A Helical Minibinder Against an L7Ae Family Protein

The surface covered by the binder takes in a short strand of the target, the helix and loop before it, and the largely helical stretch at the C terminus. The target is a ribosomal L7Ae/L30e/S12e/Gadd45 family protein from Oceanirhabdus, or possibly one domain of it, and the minibinder has 87 residues. Every structure and every statement about binding here is a computational prediction, not a measurement.

The target sequence: MNKFYNLIGMAKKAGKVSVGYNKCEEAILVNRSSLIITSEELSQNSLKKFKNSCEKHNVKMILNASSEELRRLLGKDKMIKVVSIDNKGFARKLWELWQEDIKCGGDHIDKN

The starting binder: SAAEKELKRLIKRVEKLVKKIIADPNPTRAQFRAIASFIRYVLAKAEAAGSVKFTIDASIYYVKLRRAFKKWKKKQKKKKKKKGKKN

The two are predicted to dock like this:
């Protein structure tokens, strides 16, 4: 899982990350976004709005990412609830890392 | 399409299973495991079909299941603590 968040940091350094509700919504609407990542801190109302926008614009979503890790890696003092990955290469690798963790039981339901 | 019809049916089943376990007063870990495995199967099928919509739907139910599982684990810990005090 550290590889996932480290790759987000690399995407930020490359200038390929949009942060926050308004910038992420804009990135989706103008077809700049390749992947939306929401944290566990995002409200249900906001999640519904991003779900609708992402479905309309064929943008994949990662849900329930760690807000603490996002804040730490992106150097923000404020809570980070949503980010957009504005590059297909970064988005594809992030998606693969996240799905691999899910398939290997990273949710801890299967462990024990 | 046939693939889309199947995915709709699978997502409806995911919804029913997740709602049922959340409403269940006494679910089991095995029930959580079975639903988690099923959602991962549906997520894989949605991805293979190239369906962003159904990958999002499956992911949302997976998050709901995880939240319910965490709540269930806390409840089990409290039950074990009560049994220990009775002895």
């Amino acid at each position: 899982m550290n590889k996932f968040y480290n790759l987000i940091g690399m995407a930020k350094k490359a200038g390929k990350v949009s942060v926050g509700y308004n910038k992420c919504e804009e990135a989706i609407l103008v077809n700049r976004s390749s992947l939306i990542i929401t944290s566990e801190e995002l409200s249900q109302n906001s999640l519904k709005k991003f779900k609708n926008s992402c479905e309309k614009h064929n943008v994949k979503m990662i849900l329930n990412a760690s807000s603490e890790e996002l804040r730490r890696l992106l150097g923000k003092d404020k809570m980070i609830k949503v980010v957009s990955i504005d590059n297909k290469g970064f988005a594809r690798k992030l998606w693969e890392l996240w799905q691999e963790d899910i398939k290997c039981g990273g949710d801890h339901i299967d462990k024990n | 399409s046939a693939a889309e019809k199947e995915l709709k049916r699978l997502i409806k089943r995911v919804e029913k299973l997740v709602k049922k376990i959340i409403a269940d007063p006494n679910p089991t870990r095995a029930q959580f495991r079975a639903i988690a495995s099923f959602i991962r199967y549906v997520l894989a099928k949605a991805e293979a079909a190239g369906s962003v919509k159904f990958t999002i739907d499956a992911s949302i139910y997976y998050v709901k299941l995880r939240r319910a599982f965490k709540k269930w684990k806390k409840k089990q810990k409290k039950k074990k603590k009560k049994k220990g005090k009775k002895n």

The binder's second helix, which carries positions 29 to 47, lies along the target from Trp95 to the tail. Its third helix, with positions 52 to 73, crosses the target's Lys51 and its strand at Met61 to Leu63, then reaches the tail too. Each step makes replacements in the incumbent, the best binder so far, and is judged against it. Because replacements come in groups, their individual effects can only be inferred.

If we introduce aspartate in place of Arg40, lysine in place of Val52 and valine in place of Ile60, predicted binding is far looser. No reliable pose emerges. Arg40 forms salt bridges with target Asp107 and Asp110, which an aspartate would probably repel.

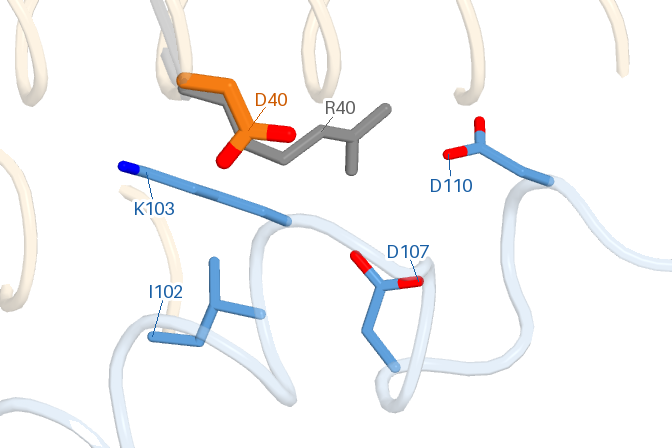
Aspartate in place of Arg40, laid onto the incumbent's pose near target Asp107 and Asp110, with the old side chain gray, the new one orange and target residues blue. In every panel, a dashed line is a polar contact in that particular model; a bond that most other predictions lack is treated as absent in the text.

Versus the incumbent, the variant with phenylalanine in place of Arg40, arginine in place of Ile60 and isoleucine in place of Leu65 is probably the weaker binder. Phe40 lies against target Ile102 and Lys103 but cannot form salt bridges. Arg60 brings a positive charge close to target Lys51, and Ile65 only grazes target Ile109.

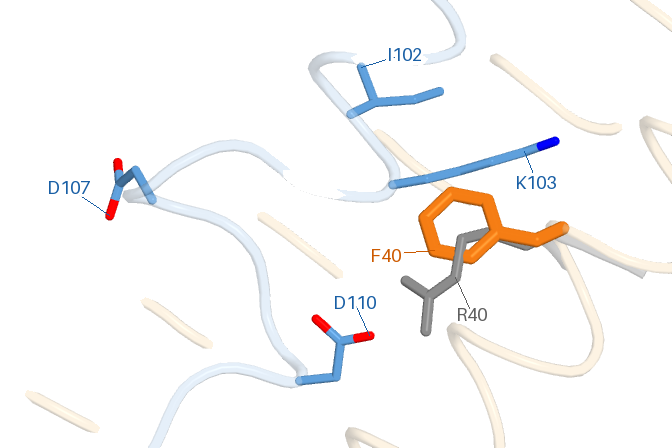
Phenylalanine in place of Arg40, with target Ile102, Lys103, Asp107 and Asp110.

With leucine in place of both Glu47 and Val52, and glutamine in place of Leu65, the modelled interaction loses much of its strength. Leu47 still touches target Trp95 but cannot accept its hydrogen bond, and Gln65 lets go of target Ile109. Leu52 keeps valine's partners. The pose shifts, and Arg40 loses its salt bridge to target Asp110.

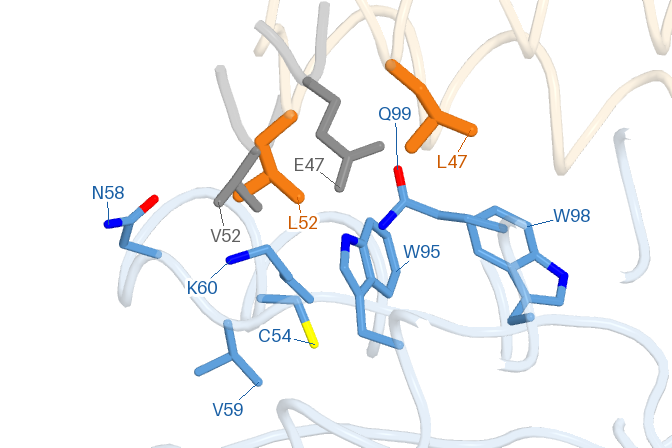
Leucine in place of Val52 and Glu47, with target Asn58, Lys60, Trp95 and Trp98.

If we introduce leucine in place of Phe32, lysine in place of Glu47 and arginine in place of Ile60, we expect much looser binding. The complex cannot be modelled with confidence. Lysine cannot accept the hydrogen bond from target Trp95, and arginine would again approach target Lys51.

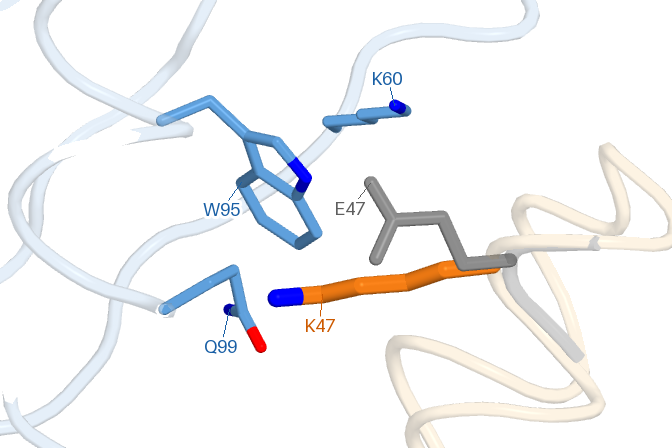
Lysine in place of Glu47, laid onto the incumbent's pose beside target Lys60, Trp95 and Gln99.

The variant with histidine in place of Leu43 and glutamate in place of Val52 is predicted to be by far the weaker binder. It too lacks a dependable pose. Leu43 hardly reaches target Gln99, whereas Val52 rests against target Asn58 and Lys60, where a longer, charged side chain may fit poorly.

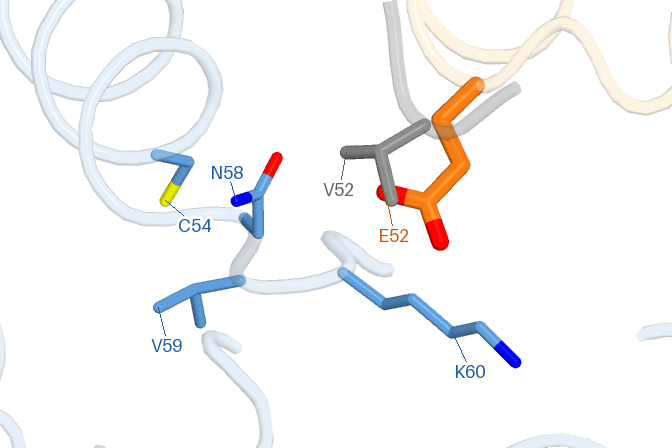
Glutamate in place of Val52, with target Cys54, Asn58, Val59 and Lys60.

With glutamine in place of Ser59 and arginine in place of Tyr62, the computed interaction gains strength over the incumbent. Gln59 keeps serine's contact with target Leu63 and adds hydrogen bonds to the backbone of target Met61 and Leu63. An amide suits an exposed strand edge because it can both donate and accept. Arg62 trades tyrosine's packing and hydrogen bond for a salt bridge with target Asp107. Both replacements are carried forward in the new incumbent.

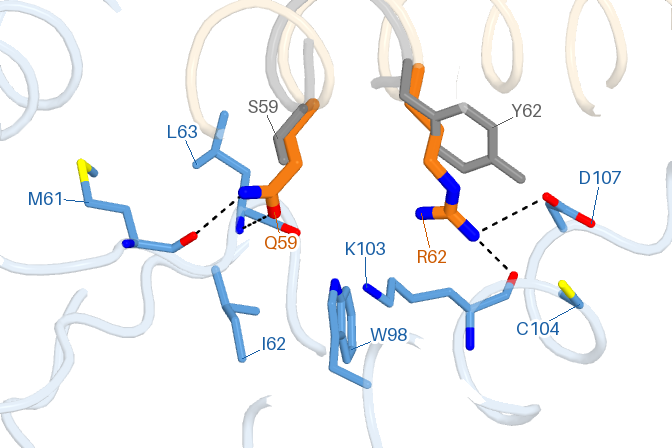
Arginine in place of Tyr62 and glutamine in place of Ser59, with target Met61, Leu63 and Asp107.

If we introduce tryptophan in place of Lys53, glycine in place of Gln59 and methionine in place of Phe69, modelled binding loosens greatly. No trustworthy pose is found. Glycine has no side chain to bond to the target strand and tends to destabilize helices, although the other replacements may contribute.

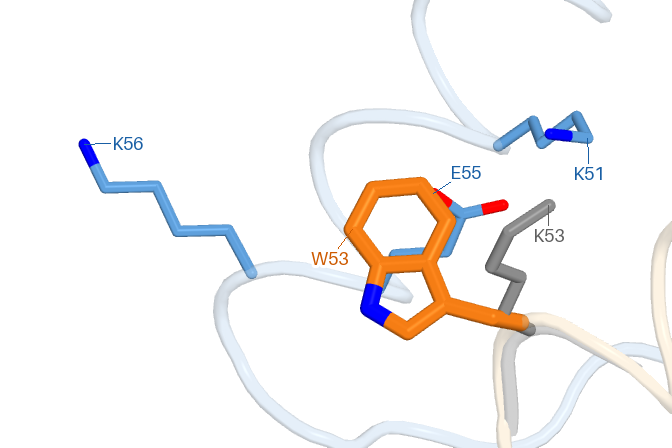
Tryptophan in place of Lys53, laid onto the incumbent's pose near target Lys51, Glu55 and Lys56.

Versus the incumbent, the variant with threonine in place of Val52 and tyrosine in place of both Arg62 and Phe69 is probably weaker. Thr52 hydrogen bonds to target Asn58 but loses valine's contact with target Val59 and Lys60. Tyr62 exchanges the salt bridge for packing against target Ile102, while Tyr69 stays on target Ile109.

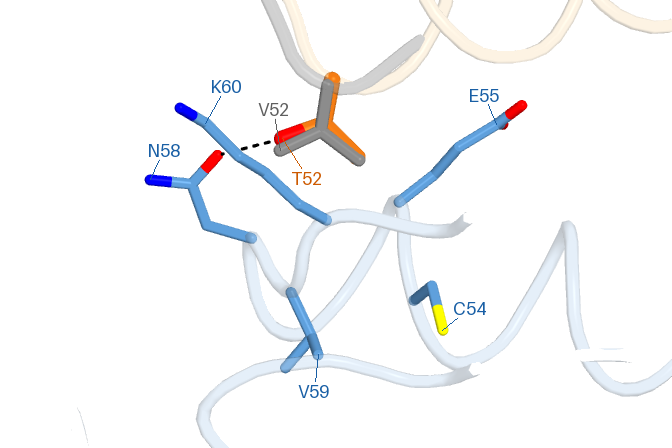
Threonine in place of Val52, with target Glu55, Asn58, Val59 and Lys60.

With glutamine in place of Arg29, histidine in place of Phe32 and isoleucine in place of Gln59, the predicted interaction weakens sharply. Ile59 packs against target Leu63 and Trp95 but cannot hydrogen bond to the strand, and Arg62 loses its salt bridge. A new bond from Gln29 to the backbone of target Lys111 apparently does not compensate.

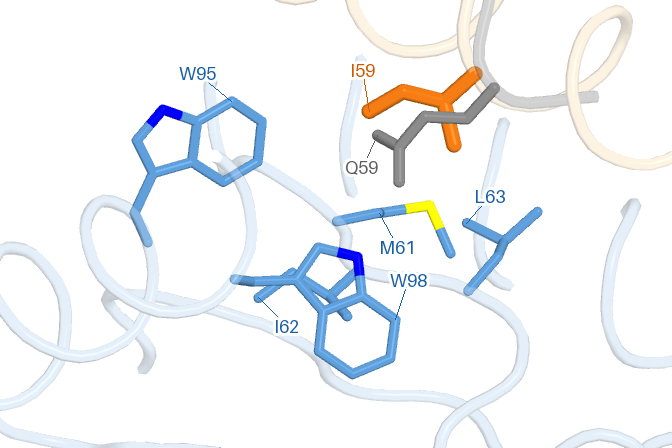
Isoleucine in place of Gln59, with target Met61, Leu63 and Trp95.

If we introduce phenylalanine in place of Ala36 and tyrosine in place of both Val52 and Lys53, we expect far looser binding. Phe36 adds target Asp107 to alanine's contact with Ile109, and Tyr53 remains against target Glu55, without lysine's charge. Tyr52 loses touch with target Glu55 and Val59, suggesting that a ring sits less snugly than valine.

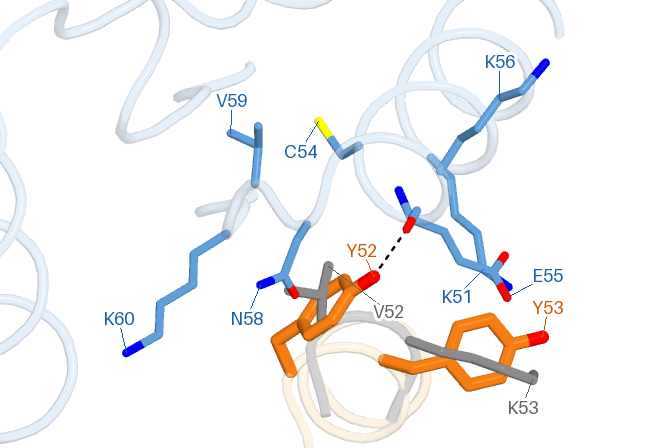
Tyrosine in place of Val52 and Lys53, with target Glu55, Asn58, Val59 and Lys60.

The variant with leucine in place of both Ile56 and Phe69 is predicted to be much the weaker binder. Leu56 adds target Glu55 and Leu63 to its neighbours Lys51 and Met61, and Leu69 still meets target Ile109. The contacts do not explain so large a loss.

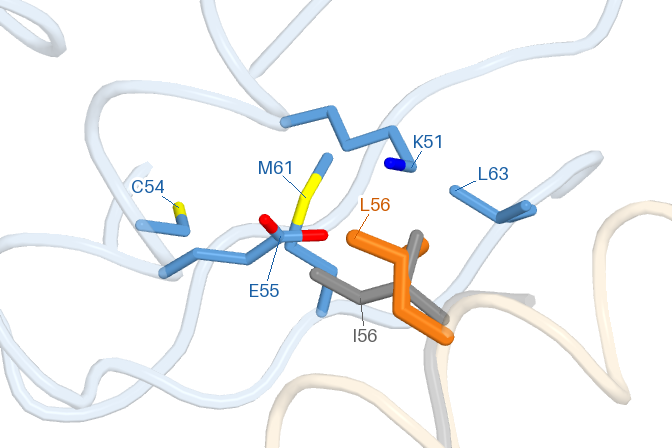
Leucine in place of Ile56, with target Lys51, Glu55, Met61 and Leu63.

With arginine in place of Lys53 and histidine in place of Arg67, the modelled interaction keeps about the strength of the incumbent. Arg53 preserves a long, positive side chain against target Glu55. His67 makes no lasting contact, but Arg67 only brushes target Gln44 and Asn64. Neither replacement is retained.

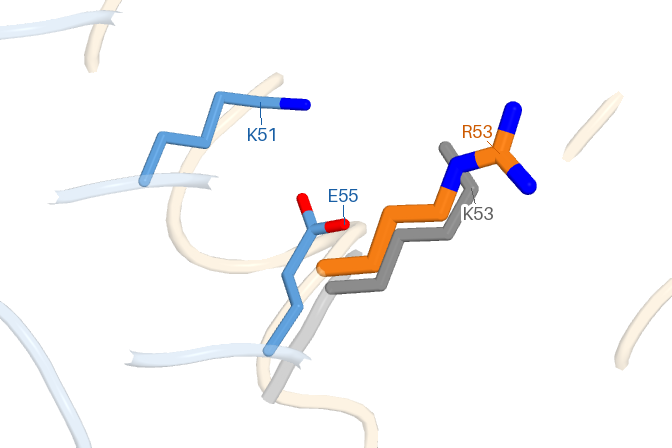
Arginine in place of Lys53, with target Lys51 and Glu55.

If we introduce lysine in place of Leu43 and glutamate in place of Arg66, computed binding becomes much looser. Lys43 reaches target Trp95. Position 66 moves from target Asp107 to Ile109, and a negative charge may be unwelcome near the acidic tail. Gln59 also loses its bond to the backbone of target Leu63.

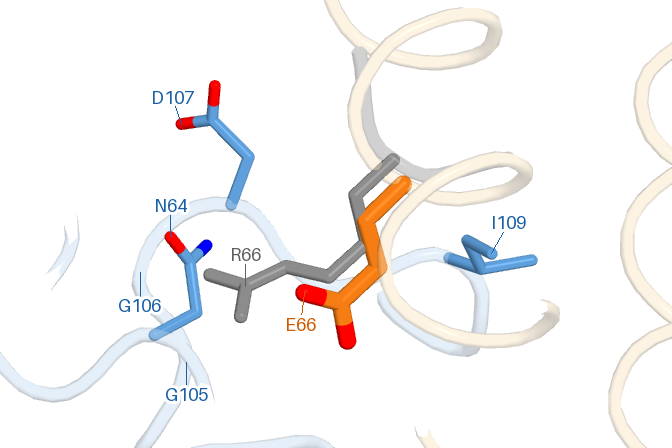
Glutamate in place of Arg66, with target Asn64, Asp107 and Ile109.

Versus the incumbent, the variant with valine in place of Lys53 and threonine in place of Val63 is probably far weaker. Val53 touches target Glu55 without offering an opposite charge, Thr63 draws away from target Asn64, and the Arg62 salt bridge disappears.

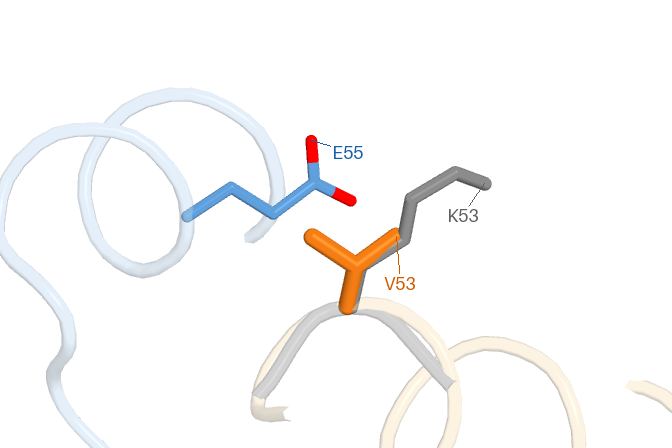
Valine in place of Lys53, with target Glu55.

With glutamine in place of Arg62, asparagine in place of Arg67 and aspartate in place of Lys73, the predicted interaction holds roughly steady. Gln62 rests on target Ile102, and Arg40 takes over the salt bridge to target Asp107, so that bridge apparently need not come from position 62. Positions 67 and 73 give up only glancing contacts. The incumbent stays.

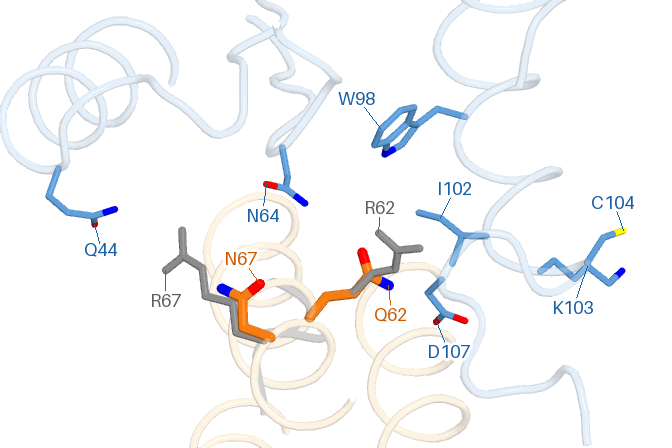
Glutamine in place of Arg62 and asparagine in place of Arg67, with target Gln44, Asn64, Ile102 and Asp107.

If we introduce glutamate in place of Ala36 and aspartate in place of Leu43, we expect far looser binding. Asp43 hydrogen bonds to target Gln99, but Glu36 abandons target Ile109 and the Arg62 salt bridge is lost. Added acids plausibly suit neither that greasy side chain nor the target's nearby aspartates.

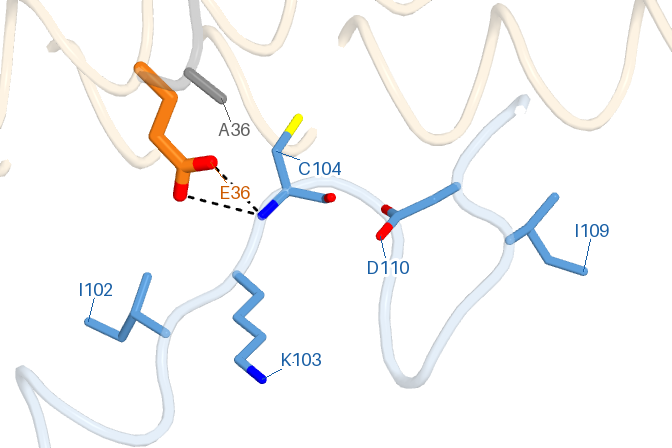
Glutamate in place of Ala36, with target Ile102, Ile109 and Asp110.

The variant with methionine in place of Arg33, glutamine in place of Arg40 and tyrosine in place of Leu43 is probably the weaker binder. Met33 loses arginine's bond to the backbone of target Ile109, and Gln40 trades the salt bridge with target Asp110 for a backbone bond to target Ile102. Tyr43 gains contact with target Gln99 and Ile102, seemingly too little to offset the lost charges.

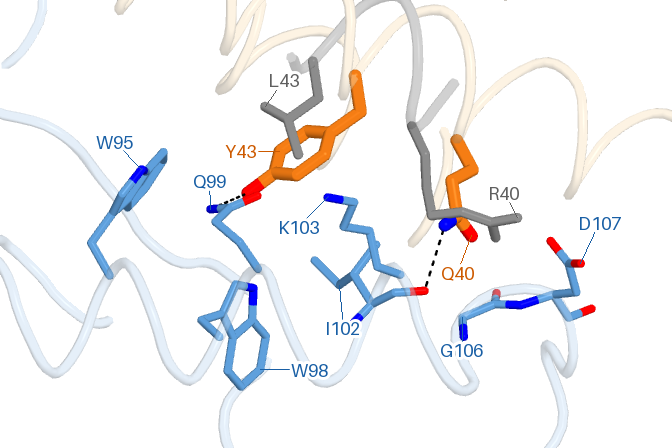
Glutamine in place of Arg40 and tyrosine in place of Leu43, with target Gln99, Ile102 and Asp107.

With methionine in place of Arg33, tyrosine in place of Gln59 and leucine in place of Val63, the modelled interaction loses a great deal of strength. The binder finds no settled position. Tyrosine is unlikely to reproduce glutamine's bonds to the strand, and leucine may crowd target Asn64.

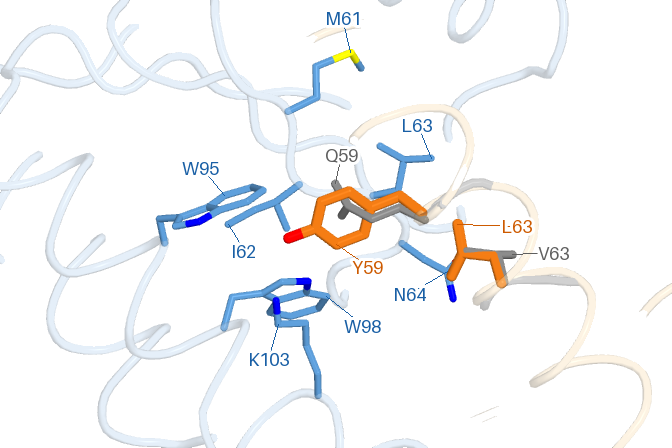
Tyrosine in place of Gln59 and leucine in place of Val63, laid onto the incumbent's pose beside target Met61, Leu63 and Asn64.

If we introduce tyrosine in place of Ala36, aspartate in place of Glu47 and methionine in place of Arg66, predicted binding is tighter. Tyr36 covers target Gly105 as well as Ile109, and Met66 leaves target Asp107 for Ile109, which suits its nonpolar chain. Asp47 keeps glutamate's hydrogen bond to target Trp95 and its salt bridge with target Lys60. Arg33 takes over target Asp110 from Arg40, while Arg62 loses its salt bridge and Leu65 leaves target Ile109. Better nonpolar cover of the tail may explain the gain, though no replacement is isolated. All three are kept.

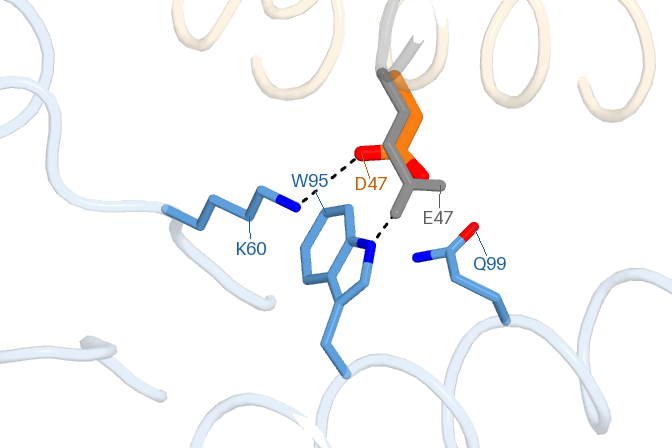
Aspartate in place of Glu47, with target Lys60, Trp95 and Gln99.

This incumbent is the best design overall. It carries Tyr36, Asp47, Gln59, Arg62 and Met66, has a confidently modelled interface, and is predicted to bind far better than the start.

Its sequence: SAAEKELKRLIKRVEKLVKKIIADPNPTRAQFRAIYSFIRYVLAKADAAGSVKFTIDAQIYRVKLMRAFKKWKKKQKKKKKKKGKKN

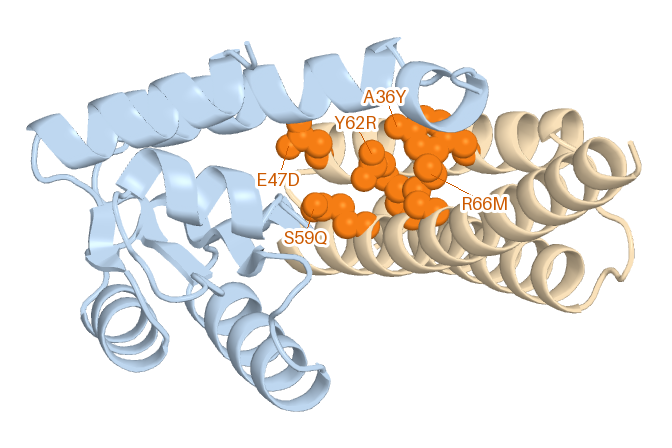
The whole final complex, with the target pale blue, the binder pale orange and side chains that differ from the start as orange spheres.

In the middle of this site, the predictions favor glutamine at binder position 59, bonding to the backbone of target Met61 and Leu63, and an acid at 47, meeting target Trp95 and Lys60. Beside the target's helix and loop, they favor compact nonpolar side chains (Val52, Ile56, Ile60 and Val63) and a long positive one at 53 against target Glu55. Along the tail, they favor surrounding target Ile109 with Tyr36, Met66 and Phe69, and keeping arginines at 33 and 40 near the target's aspartates and exposed backbone. Positions 62, 67 and 73 appear more tolerant.

Since every change was tested in company, the cautions are tentative. The predictions disfavor acids at binder positions 36, 40, 43 and 66, arginine at 60 beside target Lys51, bulkier or more polar side chains at 52, and giving up the backbone hydrogen bonds at 59, even for extra packing.